Interviewer: A phenylalanine near the start of the target chain has several binder side chains gathered around it. What site is this?

Designer: It belongs to a retroviral aspartyl protease from the TACK group, possibly one domain of the protein. The binder is a 72-residue minibinder that meets it mainly through its third helix. All structures and binding effects here are computed estimates, still to be confirmed by experiment.

Interviewer: The target sequence is: MGVFRVKAKVWNPRDRDKAVVVELLVDTGATYTVLPTSLLKSLNVEPIRMVKLRLADNRVIERPLGEVGIEIIDRYVSATPVVFGEEGVYLLGAVTMGSLLLSLCPYSLAFSSIAL

The starting binder is: DEKRRLRMFNRAVKKLRRIAKKLMKKSPDEANELLENIQFNENKYQTGEFQFRKDMLLLNFEMEVFGKILKQ

Predicted complex (target, then binder):
Amino acid sequence: MGVFRVKAKVWNPRDRDKAVVVELLVDTGATYTVLPTSLLKSLNVEPIRMVKLRLADNRVIERPLGEVGIEIIDRYVSATPVVFGEEGVYLLGAVTMGSLLLSLCPYSLAFSSIAL
Amino acid sequence: DEKRRLRMFNRAVKKLRRIAKKLMKKSPDEANELLENIQFNENKYQTGEFQFRKDMLLLNFEMEVFGKILKQ
Repeated sequence: MGVFRVKAKVWNPRDRDKAVVVELLVDTGATYTVLPTSLLKSLNVEPIRMVKLRLADNRVIERPLGEVGIEIIDRYVSATPVVFGEEGVYLLGAVTMGSLLLSLCPYSLAFSSIAL
Repeated sequence: DEKRRLRMFNRAVKKLRRIAKKLMKKSPDEANELLENIQFNENKYQTGEFQFRKDMLLLNFEMEVFGKILKQ
């Protein structure tokens, strides 16, 4: 069973005083972090553009993409891309994971520890 | 190359197993979750299903998160 969940603090990059704590499923198969649209709207996160996402059945859909600040344990990124997703979908994607690892641990100088 | 990738994988697994062993007394449920994830990825490597970039990212992230939990 390859299931791994983490708690994360999430906020609008333009309003750091308003933050929520969520539990994310770690999913390296997802390019972008995905949060429910209702949550992002409650944080006043605005979409920047549309992105295309490939579903498990090979259909391609378009979803808005915005940015959030995110913190996991003692690591944070002030702005990371986030997809406006379906309700109940809480995914930590590869872009955000890589950013968290690089921003707080600059050991990528050897390139041996970072899979991205 | 494949030698370097295998060495990186083995090193990551060894480190994660050490973390899980130390974590077992403090947080047995989290330690067991980590051990299950290690076994899952070892099986994935042996069957040729291990996608080095994606799956090593997960292992590195697990090391960071569970390593920090152990030290708290």

Binder Asn60, in the third helix, grazes target Leu101, Ser113, Ile114 and Ala115. Does asparagine 60 to histidine do anything to binding at all?

Designer: Not really, it's predicted to be neutral. Histidine grazes only Leu101. Binder Glu64 gains target Leu104 but loses its salt bridge to Arg75, and binder Leu57 leaves target Leu116. The starting design remains the current lead.

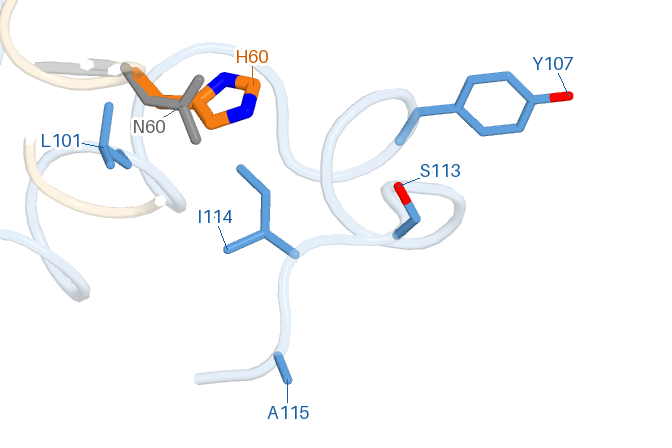
Asparagine 60 to histidine, with the old side chain gray, the new one orange, and target Leu101, Tyr107, Ser113, Ile114 and Ala115 blue. The close-ups each come from a single predicted structure, whose polar contacts are dashed; some don't hold up in repeat predictions, and the text doesn't count them.

Interviewer: Binder Lys54 rests on target Gly29 and makes a backbone hydrogen bond to Thr28. Is lysine 54 to arginine an improvement or a regression?

Designer: Neither; it's modelled on par, so lysine stays. Arginine keeps the positive charge and trades those contacts for packing on Thr28, while binder Leu57 loses target Leu116.

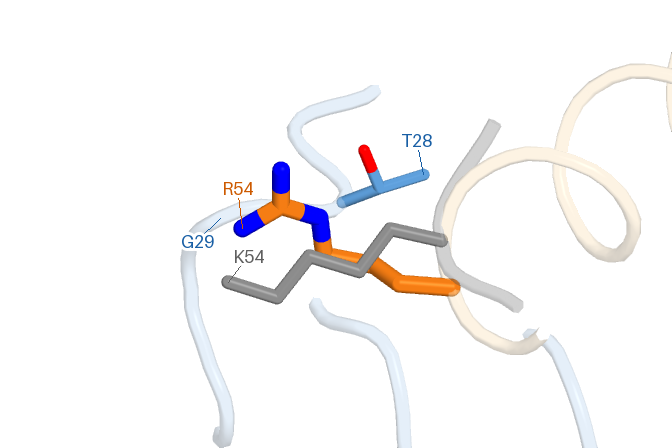
Lysine 54 to arginine, beside target Thr28 and Gly29.

Interviewer: Binder Val65 sits against target Phe4, that phenylalanine, along with Val6 and Ile73. What's the verdict on valine 65 to isoleucine?

Designer: Neutral. Predicted binding is unchanged, and valine stays. The variant's pose is too uncertain to say where the extra carbon goes.

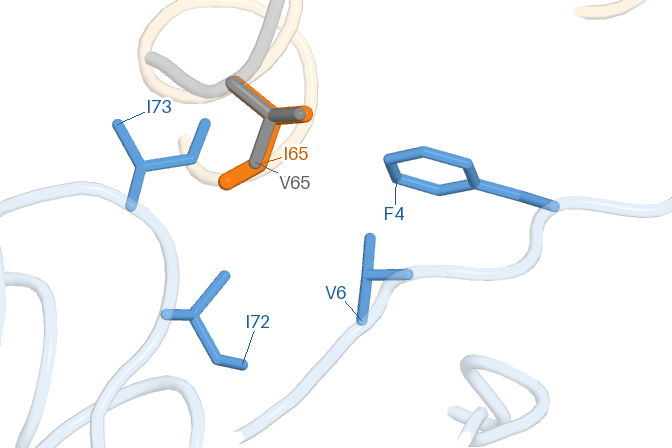
Valine 65 to isoleucine, with target Phe4, Val6, Ile72 and Ile73.

Interviewer: Met8, in the binder's first helix, has no consistent contact with the target. With methionine 8 to serine, does the binder hold on any differently?

Designer: Not really; the prediction is the same as before, plausibly because the position lies outside the interface. Binder Asn37 picks up target Gly2, while binder Leu57 and Phe61 lose target Leu116 and Ile72, respectively. The mutation isn't kept.

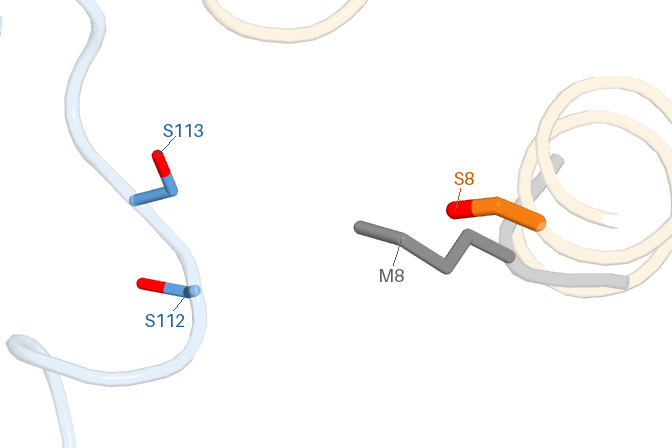
Methionine 8 to serine, with target Ser112 and Ser113.

Interviewer: Binder Phe61, in the third helix, nestles among target Phe4, Val26, Ile72, Leu92, Met97, Leu100 and Leu101. Does phenylalanine 61 to isoleucine affect binding?

Designer: Yes, it's predicted to weaken it, so phenylalanine stays. There's no reliable pose, but a smaller, branched side chain probably can't fill that hydrophobic pocket as the ring does.

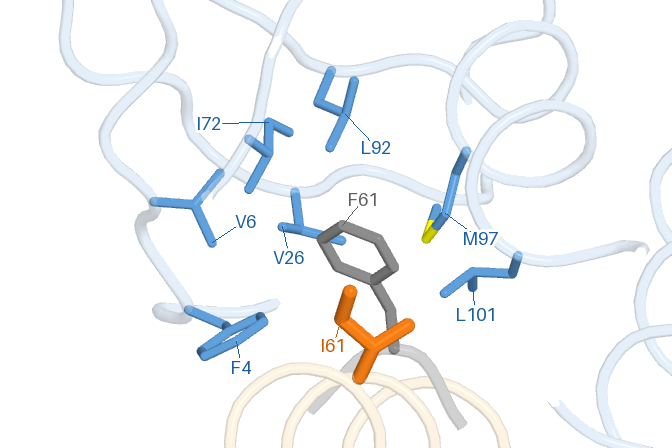
Phenylalanine 61 to isoleucine, among target Phe4, Val26, Ile72, Leu92, Met97 and Leu101.

Interviewer: Binder Met56 only brushes target Ala115. Is methionine 56 to phenylalanine an improvement or a regression?

Designer: Neither; computed binding is on par, and the current lead stands. The model can't place this variant with confidence, so the ring's contacts are unknown.

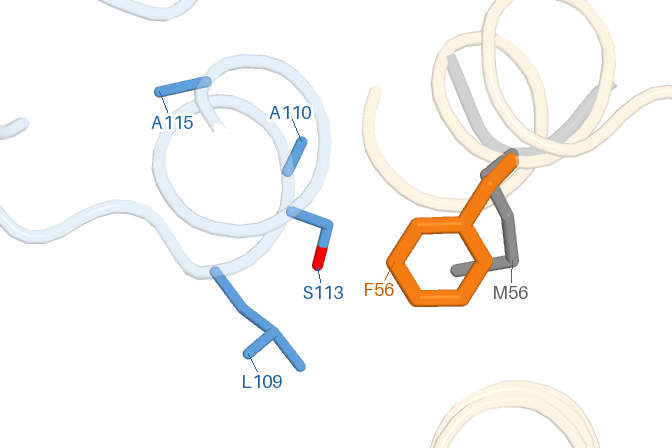
Methionine 56 to phenylalanine, with target Leu109, Ala110, Ser113 and Ala115.

Interviewer: Glu62, in the binder's third helix, lies against target Phe4. What's the verdict on glutamate 62 to leucine?

Designer: Favourable: predicted binding improves, and this becomes the current lead. Leucine touches the same residue, so the likely difference is chemical. A hydrocarbon suits an aromatic neighbour better than a carboxylate, which is costly to withdraw from water.

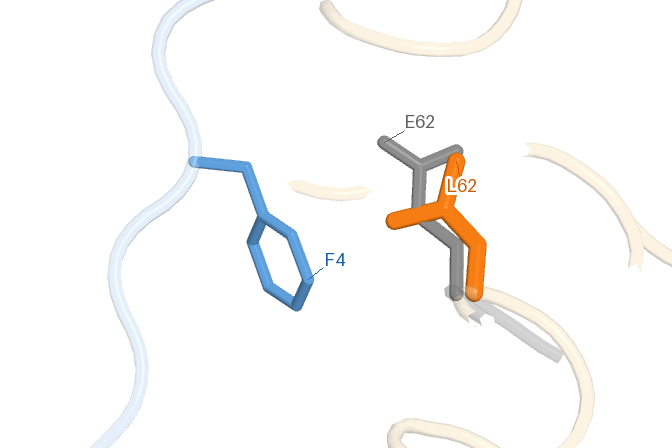
Glutamate 62 to leucine, beside target Phe4.

Interviewer: Asn37, in the binder's second helix, touches target Gly2. With asparagine 37 to glutamine, does the hold change?

Designer: Yes, it's expected to hold on better, and glutamine is carried forward. It keeps Gly2 and adds a hydrogen bond to the backbone of target Val3, though binder Phe61 loses target Leu101. The extra methylene probably supplies useful reach.

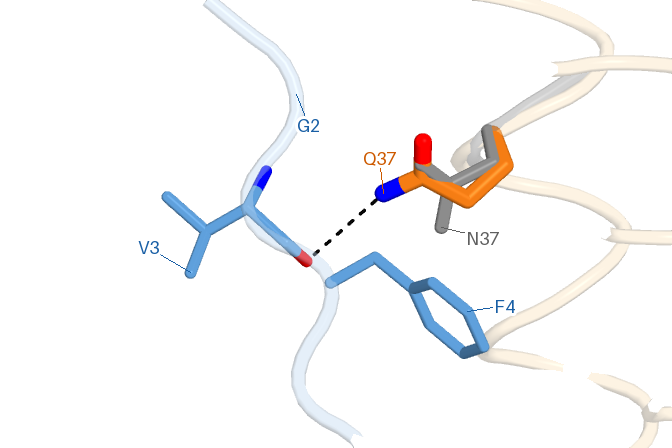
Asparagine 37 to glutamine, alongside target Gly2, Val3 and Phe4.

Interviewer: In this lead, binder Glu33 in the second helix touches target Phe4, and binder Val65 touches target Val6. Together, do glutamate 33 to tyrosine and valine 65 to leucine do anything to binding?

Designer: Yes, they weaken it greatly in the prediction, and neither is kept. Both add bulk, so crowding is possible, but there's no dependable pose and the loss can't be assigned to either mutation.

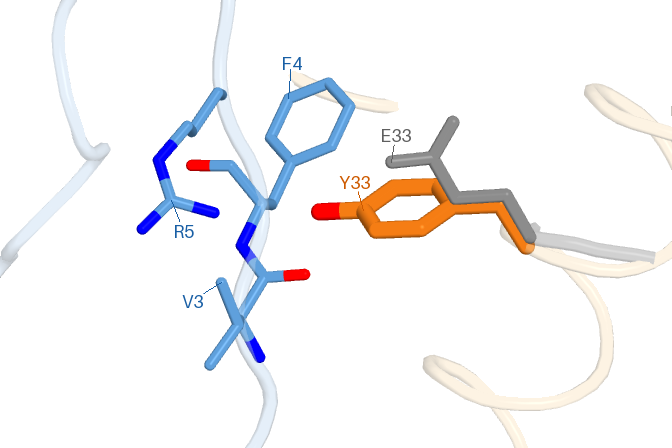
Glutamate 33 to tyrosine, laid onto the earlier design's pose, with target Val3, Phe4 and Arg5.

Interviewer: Binder Leu58 now makes only light contact with target Val26 and Thr28. Is leucine 58 to serine an improvement or a regression?

Designer: A predicted regression, so leucine stays. Serine forms a hydrogen bond to Thr28, and binder Phe61 regains target Leu101, so the contacts don't explain it. Serine may support the helix less well or leave a gap beside the hydrophobic patch.

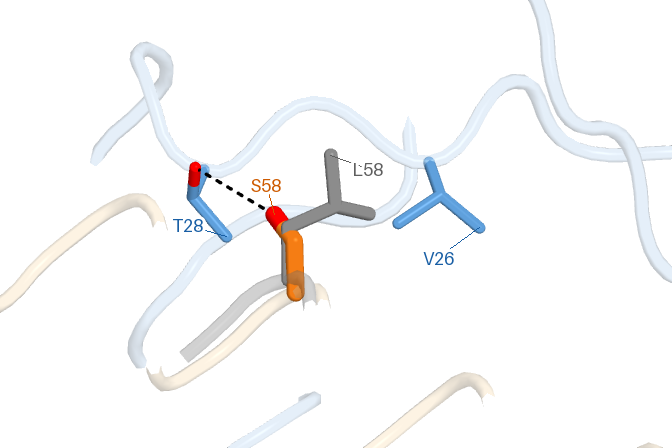
Leucine 58 to serine, near target Val26 and Thr28.

Interviewer: Phe40, in the binder's second helix, covers target Met1 and Gly2. What's the verdict on phenylalanine 40 to isoleucine?

Designer: Neutral. Computed binding is about the same, and the current lead stands. Isoleucine keeps only Gly2, binder Gln37 loses its hydrogen bond, and binder Phe61 loses target Ile72. A ring seems optional here.

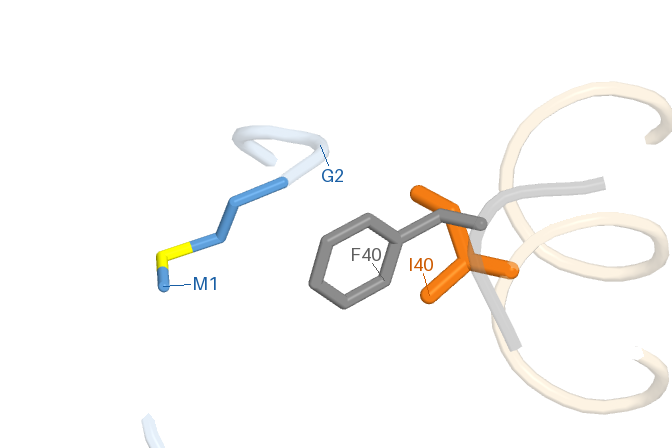
Phenylalanine 40 to isoleucine, beside target Met1 and Gly2.

Interviewer: Binder Phe66, in the third helix, leans on target Phe4. With phenylalanine 66 to leucine, does the binder hold on differently?

Designer: Yes, its modelled hold weakens, so phenylalanine stays. Leucine just skims target Phe4 and Ile73. Binder Leu58 gains target Val26, but binder Phe61 loses Phe4 and binder Gln37 loses its hydrogen bond. The larger ring probably helps keep the cluster around Phe4 together.

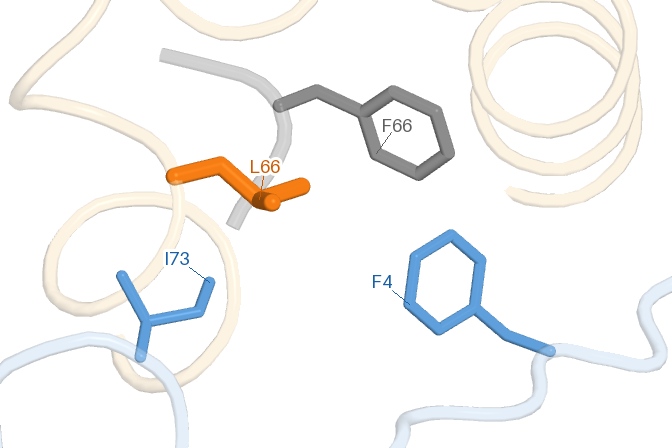
Phenylalanine 66 to leucine, with target Phe4 and Ile73.

Interviewer: Binder Gln37 touches target Gly2 and hydrogen-bonds to the Val3 backbone. Does glutamine 37 to tyrosine do anything to binding?

Designer: Yes, predicted binding is far weaker, and it isn't kept. Yet tyrosine contacts target Gly2, Val3 and Phe4, with hydrogen bonds to the backbone of the latter two. Binder Glu33 loses Phe4, so the bulky ring may displace its neighbours, but the contacts alone don't account for such a drop.

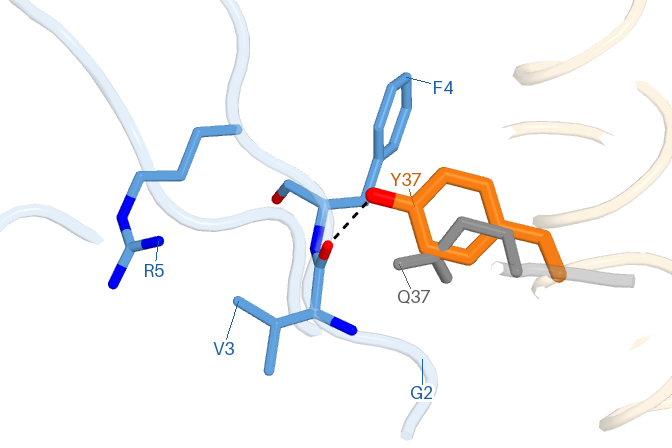
Glutamine 37 to tyrosine, alongside target Gly2, Val3, Phe4 and Arg5.

Interviewer: Lys68, near the end of the binder's third helix, lies against target Ile73 and Asp74, forming a salt bridge with the aspartate. Is lysine 68 to alanine an improvement or a regression?

Designer: A predicted improvement, and it becomes the current lead. Alanine keeps only Ile73, and binder Phe61 loses target Ile72, so the gain isn't evident from contacts. An exposed salt bridge may be worth little, and alanine favours helices. It may also relieve repulsion from target Arg75, which is near the lysine in the starting design.

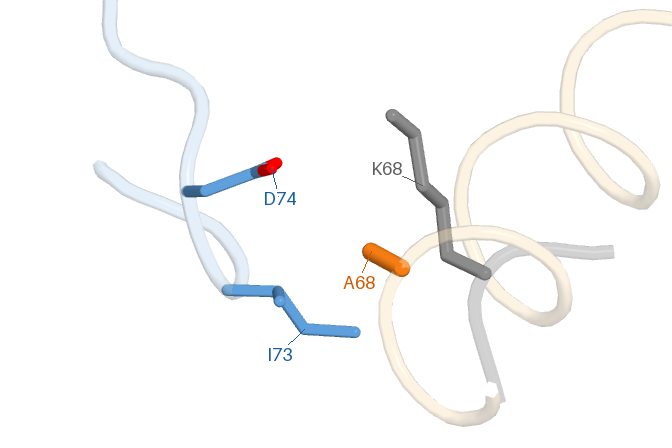
Lysine 68 to alanine, beside target Ile73 and Asp74.

Interviewer: Binder Leu57, in the same helix, fits against target Thr28, Ala94, Met97 and Leu116. What's the verdict on leucine 57 to valine?

Designer: Unfavourable, with much weaker predicted binding, so leucine stays. Valine touches only target Met97 and Ile114. Binder Asp55 gains a hydrogen bond to target Thr28, binder Asn60 meets target Leu101, and binder Phe61 trades target Val26 for Ile72. Valine is probably too short for this spot, making the helix sit differently.

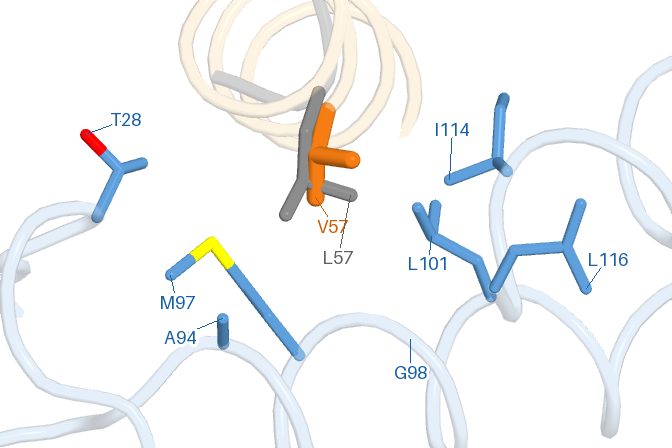
Leucine 57 to valine, among target Thr28, Ala94, Met97, Ile114 and Leu116.

Interviewer: Binder Gln37 now touches target Phe4 and bonds to the Val3 backbone. Binder Glu64 touches target Leu101 and forms a salt bridge with Arg75. With glutamine 37 to leucine and glutamate 64 to methionine, does the hold change?

Designer: Yes, it's predicted to hold on far better, and both are kept. Leu37 lies against target Gly2 and Phe4, and Met64 against target Arg75, Leu100 and Leu101. Binder Asn60 and Val65 gain target Leu101 and Phe4, respectively. Hydrophobic packing seems to outweigh the lost polar bonds, though neither mutation can be credited alone.

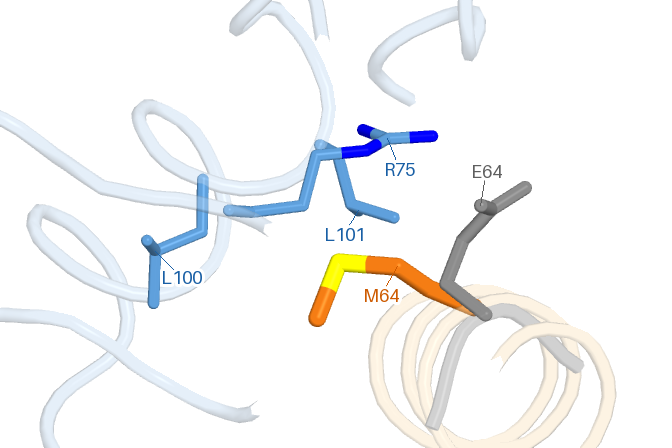
Glutamate 64 to methionine, with target Arg75, Leu100 and Leu101.

Interviewer: Which design comes out best overall?

Designer: That one, which differs from the start by Leu37, Leu62, Met64 and Ala68. Its predicted binding is far better than the start's, and its interface is modelled with confidence.

Its sequence is: DEKRRLRMFNRAVKKLRRIAKKLMKKSPDEANELLELIQFNENKYQTGEFQFRKDMLLLNFLMMVFGAILKQ

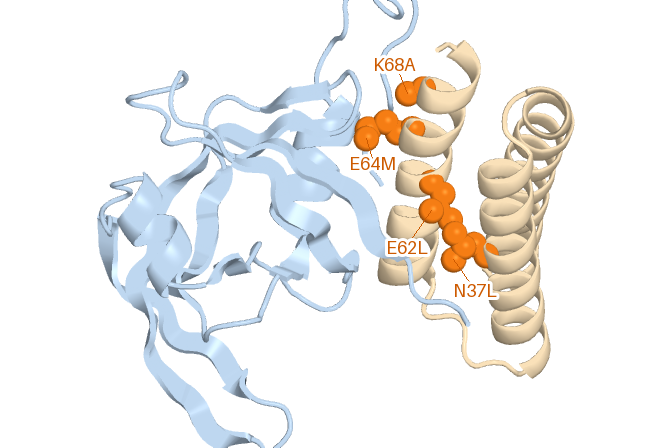
The whole final complex, with the target pale blue, the binder pale orange, and side chains that differ from the start as orange spheres.

Interviewer: So what does this target want from a binder?

Designer: The predictions favour a broad hydrophobic face. On the binder's third helix, that means phenylalanine at 61 for the pocket between the target's strands and helix, and leucine at 57 to reach target Thr28, Ala94 and Met97. Around target Phe4, they favour leucine over glutamate at binder position 62 and an aromatic ring at 66, with valine or isoleucine at 65. Alanine suits binder position 68, beside target Ile73. Leucine at 37 and methionine at 64 are favoured as a pair, while binder positions 8, 40, 54, 56 and 60 tolerate the mutations tried without gaining from them.

The predictions argue against shrinking binder residues 57, 61 or 66, against serine at 58 or tyrosine at 37, and against combining tyrosine at 33 with leucine at 65. On this surface, they generally favour a nonpolar side chain of fitting size over an extra hydrogen bond or salt bridge.